# A minibinder against a Fusobacterium DUF4252 protein

A tyrosine, part aromatic ring and part hydrogen-bonding group, marks the helical edge of a site formed largely by β-strands. It belongs to the target, a DUF4252 domain-containing protein from Fusobacterium. All structures and binding effects here were calculated, and only experiments could confirm them.

Target sequence: MRLLKFLFIFLLFANVSYSNIEDNVNTNKIIKNKYKITEMTDNYLKAEKINVISKKSIVKNILINNFPYESFLDLKKEYQGIANNDIEIKVDENDSFLVKKYMDLDGGTYTRIYNVFYYKNSILFSITCVVVSLDKNENIDLSQNEELKLLNELKSFYK

Starting binder: MEEERLAEAVRRVFRRIAEAAMRRYRRRLAAAGDDGGEFIVDEDTGDLRYRDRDGEVQPVDNLPPFDEL

Backbone model:
Amino acid sequence: MRLLKFLFIFLLFANVSYSNIEDNVNTNKIIKNKYKITEMTDNYLKAEKINVISKKSIVKNILINNFPYESFLDLKKEYQGIANNDIEIKVDENDSFLVKKYMDLDGGTYTRIYNVFYYKNSILFSITCVVVSLDKNENIDLSQNEELKLLNELKSFYK
Amino acid sequence: MEEERLAEAVRRVFRRIAEAAMRRYRRRLAAAGDDGGEFIVDEDTGDLRYRDRDGEVQPVDNLPPFDEL
């Protein structure tokens, strides 16, 4: 009787509290896309990728974690509330969000920050993509196609 | 331009991101009455974690308010 009760409580707790990262995230796909997984628990996964191309650096940080749907809606509302000429919403869909920040740090560190989100099955998939150059003439903007590639790449990590 | 100087610039950008994310997370903690813990910063990556009052380590998202960077 106690063993059966323990088994039911364990199954209910696991289903209610969190979606298992290993069961819902295609870690092989993350690795095939050249990311290094830096941390992985039952509750979240972190990964990173760094590329230096010409005179710019492109850093992509992945965080995938359990996340309530209402918290995802609140997160979108936060970005919608601060959108301006330097903070541009590029994608706003029911399950997807992409916001771009223009920044010049210390008058010579030219920066673009892209936060990309995909929400599915109580899991928030996110990429922070940061593009940096010290050369004002270097193109540090992602094209619309490159932005969509980030979002599609992120969606492909759902198993 | 030296790759080392660019890497240092990238690190400065991520430090700024982490500091803003920490301020955002502190505001959420204060609103919830949960201000008894401490932040843990990974010196090599700038990654943030939060150790709550019970000693449980929680990940902190590095989602800074873009208007505070």
């Amino acid at each position: 009787m106690r063993l059966l009760k323990f088994l039911f409580i364990f199954l209910l707790f696991a289903n209610v509290s969190y979606s298992n990262i290993e069961d819902n995230v295609n870690t092989n796909k993350i690795i095939k896309n050249k990311y290094k997984i830096t941390e992985m628990t039952d509750n979240y996964l972190k990964a990173e990728k760094i590329n230096v191309i010409s005179k710019k650096s492109i850093v992509k940080n992945i965080l995938i974690n359990n996340f309530p749907y209402e918290s995802f809606l609140d997160l979108k509302k936060e970005y919608q509330g601060i959108a301006n000429n330097d903070i541009e919403i590029k994608v706003d869909e029911n399950d997807s969000f992409l916001v771009k920040k223009y920044m010049d740090l210390d008058g010579g560190t030219y920066t673009r920050i892209y936060n990309v989100f995909y929400y599915k099955n109580s899991i928030l998939f996110s990429i922070t993509c940061v593009v940096v150059s010290l050369d004002k003439n270097e193109n540090i903007d992602l094209s619309q196609n490159e932005e969509l590639k980030l979002l599609n790449e992120l969606k492909s990590f759902y198993k | 331009m030296e790759e080392e100087r660019l890497a240092e610039a990238v690190r400065r950008v991520f430090r700024r991101i982490a500091e803003a994310a920490m301020r955002r997370y502190r505001r959420r903690l204060a609103a919830a009455g949960d201000d008894g813990g401490e932040f843990i910063v990974d010196e090599d990556t700038g990654d943030l974690r939060y150790r709550d009052r019970d000693g449980e380590v929680q990940p902190v998202d590095n989602l800074p308010p873009f208007d505070e960077l």

The 69-residue binder laid its first helix across the target's strands, while its C-terminal loop reached that tyrosine, Y79. Each mutant was built on the current lead, initially the starting binder, and compared with it. All mutations refer to the binder.

## 1. D61Y+L63F

For this binder, D61Y+L63F was predicted to be binding-neutral. In the binder's loop, D61 had only grazed target L63, whereas Y61 packed against it and hydrogen-bonded to target N65. F63 kept the leucine's contacts with target L75 and F117, adding L124 and S126. Despite this wider footprint, the starting binder remained the current lead.

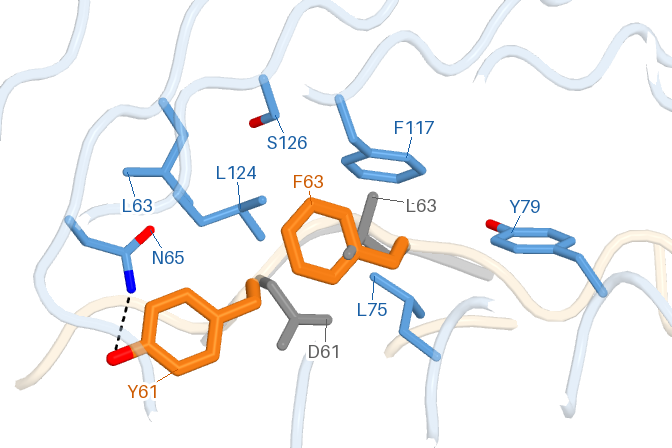
L63F and D61Y near target L63, N65, L75 and F117, with old side chains gray, new ones orange and target residues blue. Dashes in these pictures mark polar contacts in a single prediction; the text goes by what most predictions agree on, which may be fewer bonds.

## 2. R49Y+L63V

Applied to this binder, R49Y+L63V was predicted to be neutral for binding and was not retained. On the second strand, Y49 traded a salt bridge with target E39 for hydrogen bonds and packing with E39 and K46. The smaller V63 still met target L75 and F117, and also touched Y79.

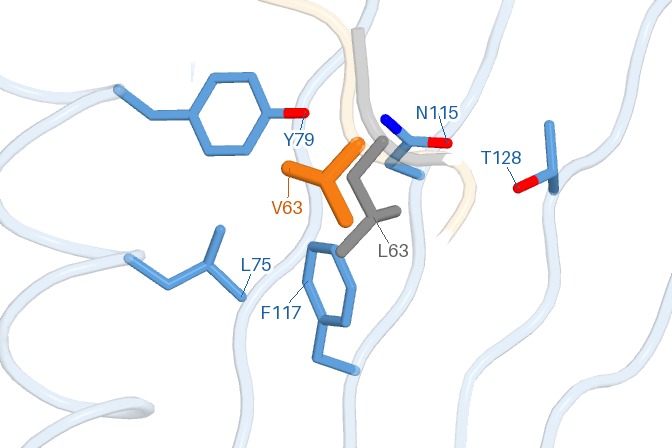
L63V beside target L75, Y79 and F117.

## 3. D61L+L63W

With D61L+L63W, predicted affinity improved, and this mutant became the current lead. L61 rested against target Y44 and L63, a suitable setting for a nonpolar side chain. W63 spanned target L63, F67, L75, F117, L124 and S126, hydrogen-bonding to the serine. An indole offers both a broad hydrophobic face and an NH donor, which plausibly suited this pocket, although the two mutations shared the credit.

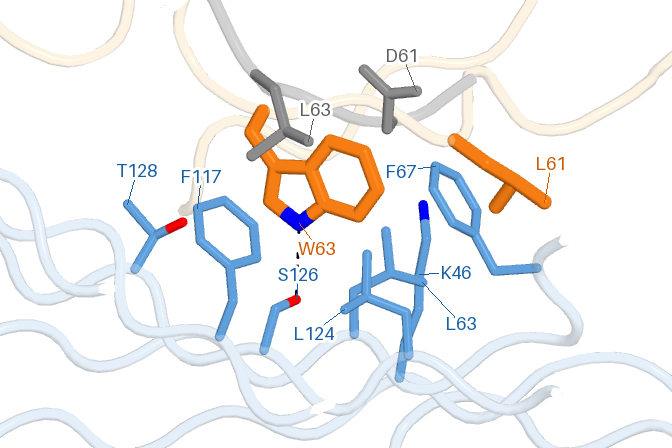
L63W and D61L among target L63, F67, F117, L124 and S126.

## 4. E43D+N62D

The computed change for E43D+N62D was an increase in binding, so both mutations were carried forward. Loop position 43 made no lasting target contact with either side chain, and position 62 only brushed target L63 before and after. The contacts did not explain the gain.

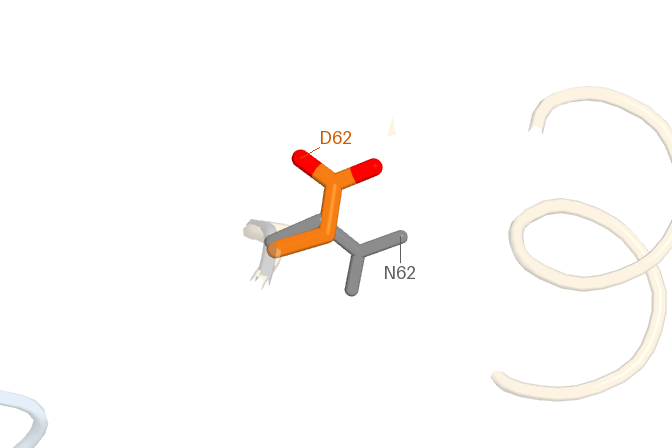
N62D, with no target residue near enough to draw.

## 5. M1D+A7E

For this binder, M1D+A7E was expected neither to help nor to hinder binding, and the current lead stood. The acids were added at the N-terminus and on the first helix, where neither old nor new residues engaged the target.

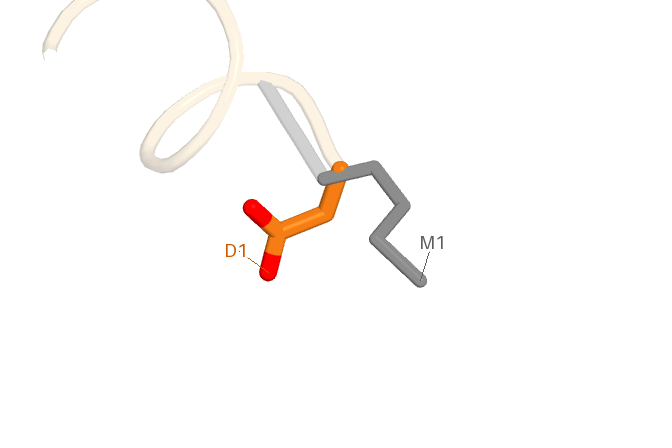
M1D, with no target residue close enough to show.

## 6. R53E+F66E

Applied to this binder, R53E+F66E was predicted to be severely detrimental to binding and was discarded. Loop position 53 stayed clear of the target. F66 had nestled among target Y79, I87, V99, K100, K101, I113 and N115, with a backbone hydrogen bond to K101. E66 replaced all this with a salt bridge to K101, and binder W63 lost target L75. Putting a carboxylate in a largely nonpolar pocket was the likeliest cause.

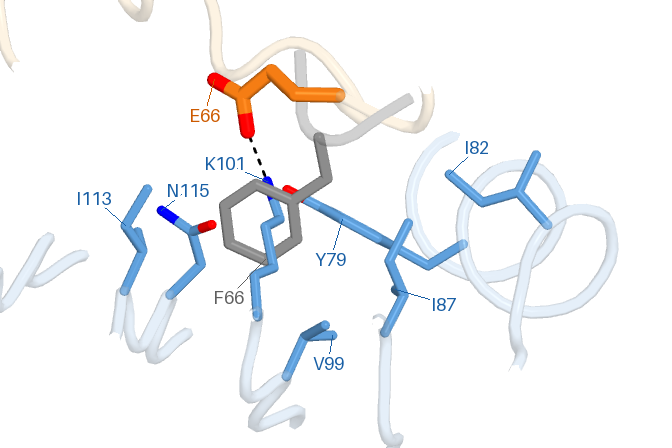
F66E amid target Y79, I87, V99, K101 and I113.

## 7. R24K+Q58E

With R24K+Q58E, predicted affinity was maintained, and neither mutation was kept. On the first helix, R24 had formed a salt bridge with target E78, which K24 scarcely reached. On the third strand, E58 gained only a glancing contact with target K5.

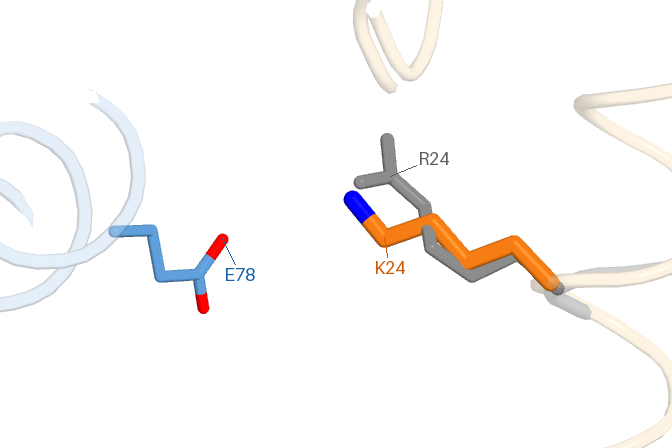
R24K opposite target E78.

## 8. Y50A+W63Y

The computed change for Y50A+W63Y was a decrease in binding, so the current lead was retained. Y63 kept target L75 and F117 but shifted toward Y79 and E78, hydrogen-bonding to the latter. It gave up tryptophan's contacts with target L63, F67, L124 and S126, suggesting a poorer fit. Strand residue 50 had no steady target contact, but removing its ring might have loosened the binder's fold.

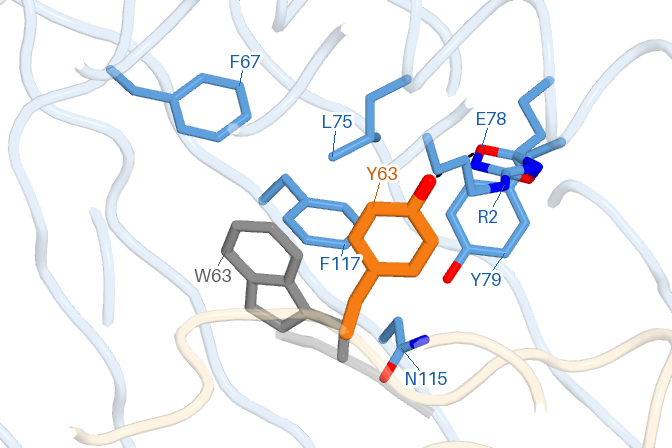
W63Y near target F67, L75, E78, Y79 and F117.

## 9. L29R+Q58Y

For this binder, L29R+Q58Y was modelled as binding-neutral and was set aside. Neither the new charge on the first helix nor the new ring on the third strand found a stable partner on the target, just as the original residues had not.

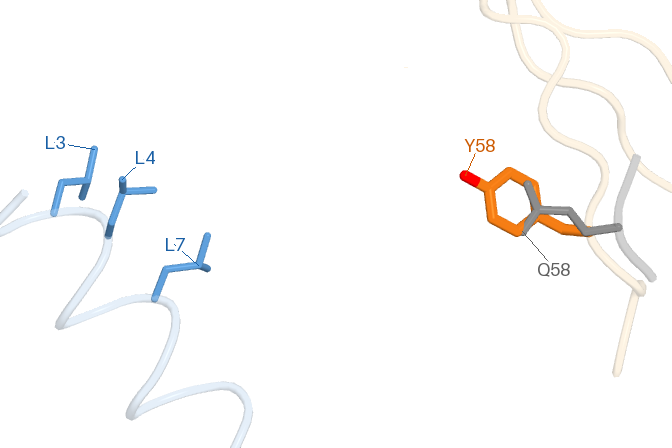
Q58Y with target L3, L4 and L7.

## 10. R28I+Q58K

Applied to this binder, R28I+Q58K was predicted to leave binding about the same, and the current lead stayed. Helix position 28 and strand position 58 lacked persistent target contacts before and after. Position 58 had now accepted acidic, aromatic and basic side chains in mutants with little net change.

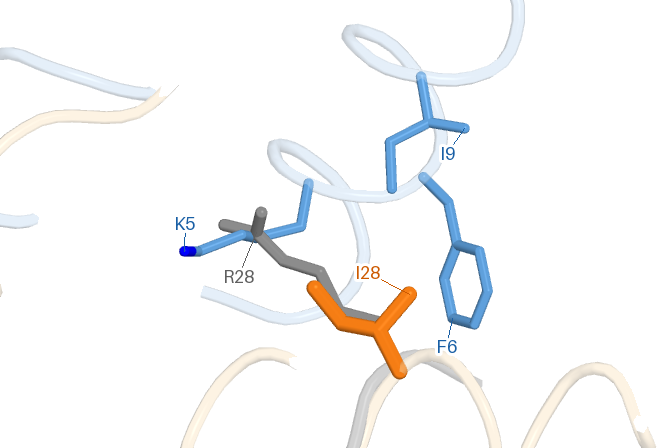
R28I with target K5, F6 and I9.

## 11. Q58E+F66L

With Q58E+F66L, predicted affinity held level, and the pair was not adopted. E58 formed no lasting contact. L66 lost target K100 and N115 but preserved packing with Y79, I87, V99, K101 and I113, along with the backbone hydrogen bond. This pocket apparently needed hydrophobic bulk more than an aromatic ring.

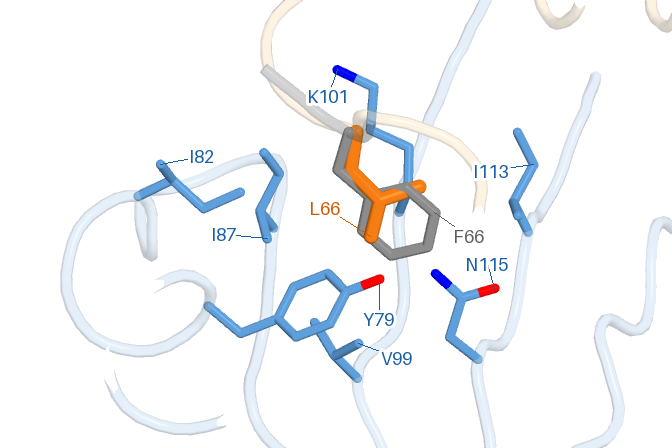
L66 replacing F66 among target Y79, I87, V99, K101 and I113.

## 12. E2M+F14H

The computed effect of E2M+F14H was weaker binding, and the mutant was dropped. Both positions lay on the first helix, with residue 2 free of the target. H14 touched target V59 and V130 as F14 had, but valines offer a polar imidazole no side-chain hydrogen bonds, a possible reason for the decline. Binder P64 also lost contact with target T128.

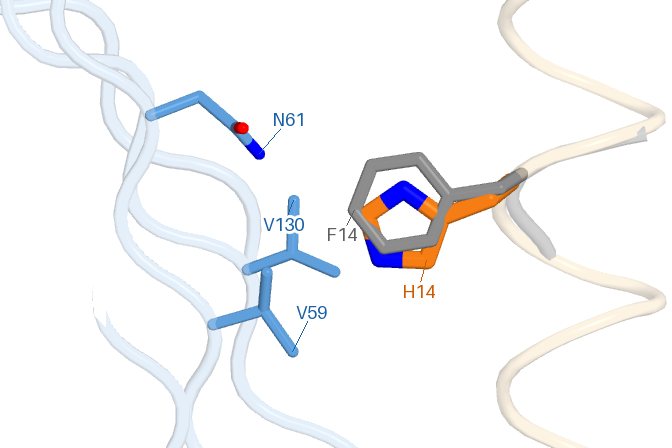
F14H beside target V59, N61 and V130.

## 13. R24K+V41Y

For this binder, R24K+V41Y was predicted to help binding, and the mutant became the current lead. This time K24 preserved the salt bridge to target E78. Position 41, on the first strand, had no steady target contact as valine or tyrosine. R24K had been neutral alongside Q58E, hinting at a role for Y41, but the contacts left the improvement unexplained.

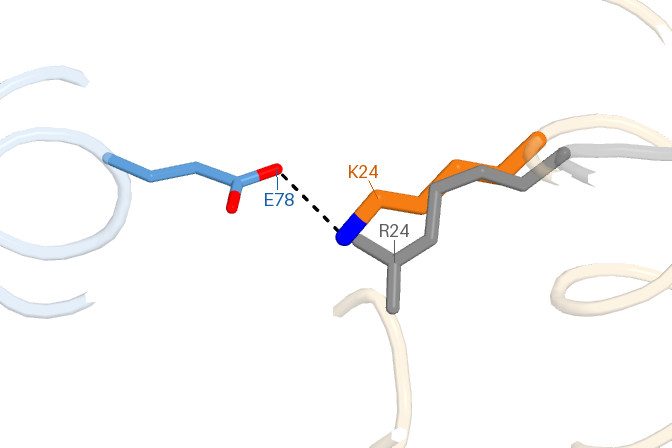
R24K facing target E78.

## 14. R12E+F66L

Applied to this binder, R12E+F66L was predicted to be neutral for binding and was not kept. On the first helix, R12 had hydrogen-bonded to target T109, whereas E12 merely skimmed L105. L66 again held target Y79, I87, V99 and K101, consistent with the pocket's tolerance of leucine.

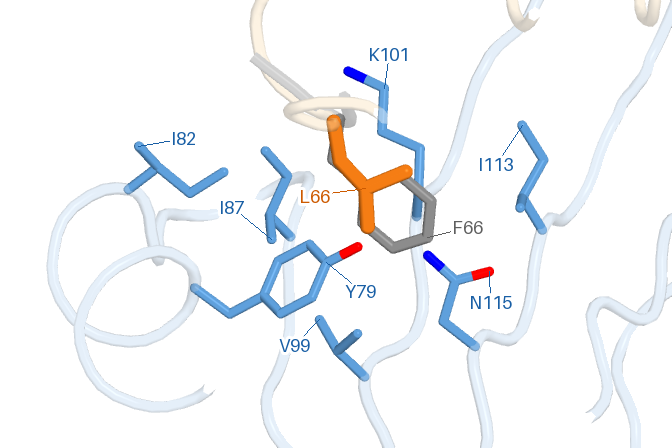
F66L surrounded by target Y79, I87, V99 and K101.

## 15. V13N+P64Q

With V13N+P64Q, predicted affinity worsened sharply, and the current lead stood. Helix residue V13 had packed against target T111 and V132; N13 hydrogen-bonded to T111 and touched M103 but lost V132. Q64 forfeited the proline's packing with target T128 and its backbone hydrogen bond to Y79, while neighboring W63 lost target F67 and L75. A polar helix face, a more flexible loop, or both could have been responsible.

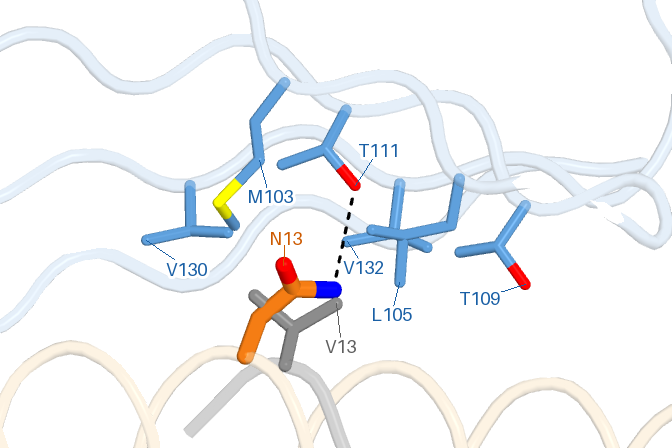
V13N near target M103, T111 and V132.

## 16. A9W+L61R

The computed change for A9W+L61R was a decrease in binding, so neither mutation was retained. On the first helix, A9 had sat against target L134, whereas the bulky W9 met L105 and D106. Binder R12 lost target T109 and V13 lost V132, suggesting a disturbed helix fit. R61 kept target Y44 and L63 but brought charge to an uncharged patch. Either mutation could have contributed.

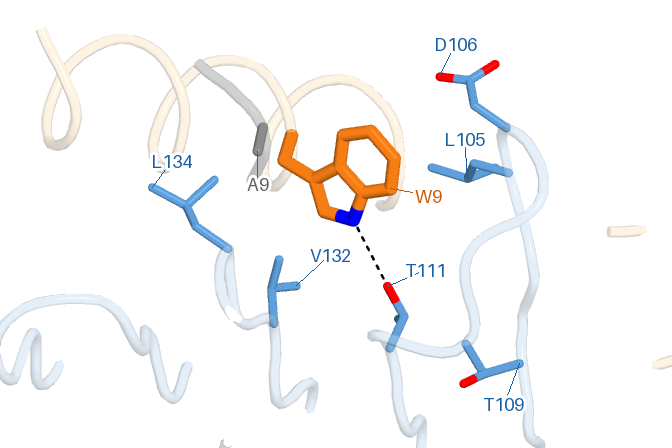
A9W near target L105, D106 and L134.

## What the target wants from a binder

The best design was mutant 13, which combined R24K, V41Y, E43D, D61L, N62D and L63W. Its interface was modelled with confidence, and its predicted binding was far better than that of the starting binder.

Final binder: MEEERLAEAVRRVFRRIAEAAMRKYRRRLAAAGDDGGEFIYDDDTGDLRYRDRDGEVQPVLDWPPFDEL

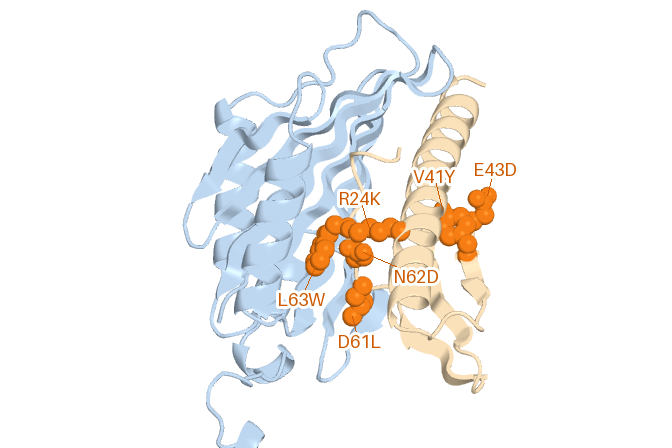
The final complex, with the target pale blue, the binder pale orange and side chains that differ from the start as orange spheres.

The predictions favored a hydrophobic loop: leucine at binder position 61 against target Y44 and L63, tryptophan at 63 reaching target F67, F117 and S126, proline at 64, and phenylalanine or leucine at 66 beside target Y79, I87 and V99. On the first helix, they favored a small residue at 9 and nonpolar residues at 13 and 14, facing the target's valines. Binder K24 and R49 supplied salt bridges to target E78 and E39, though mutants lacking either held level. Y41, D43 and D62 came with predicted gains that contacts could not explain.

Because mutations came in pairs, these preferences remained inferences. The predictions argued against charge at binder position 61 or 66, polar side chains at 13 or 14, bulk at 9, and replacing W63 or P64. New hydrogen bonds or salt bridges did not rescue mutants that gave up the main hydrophobic packing.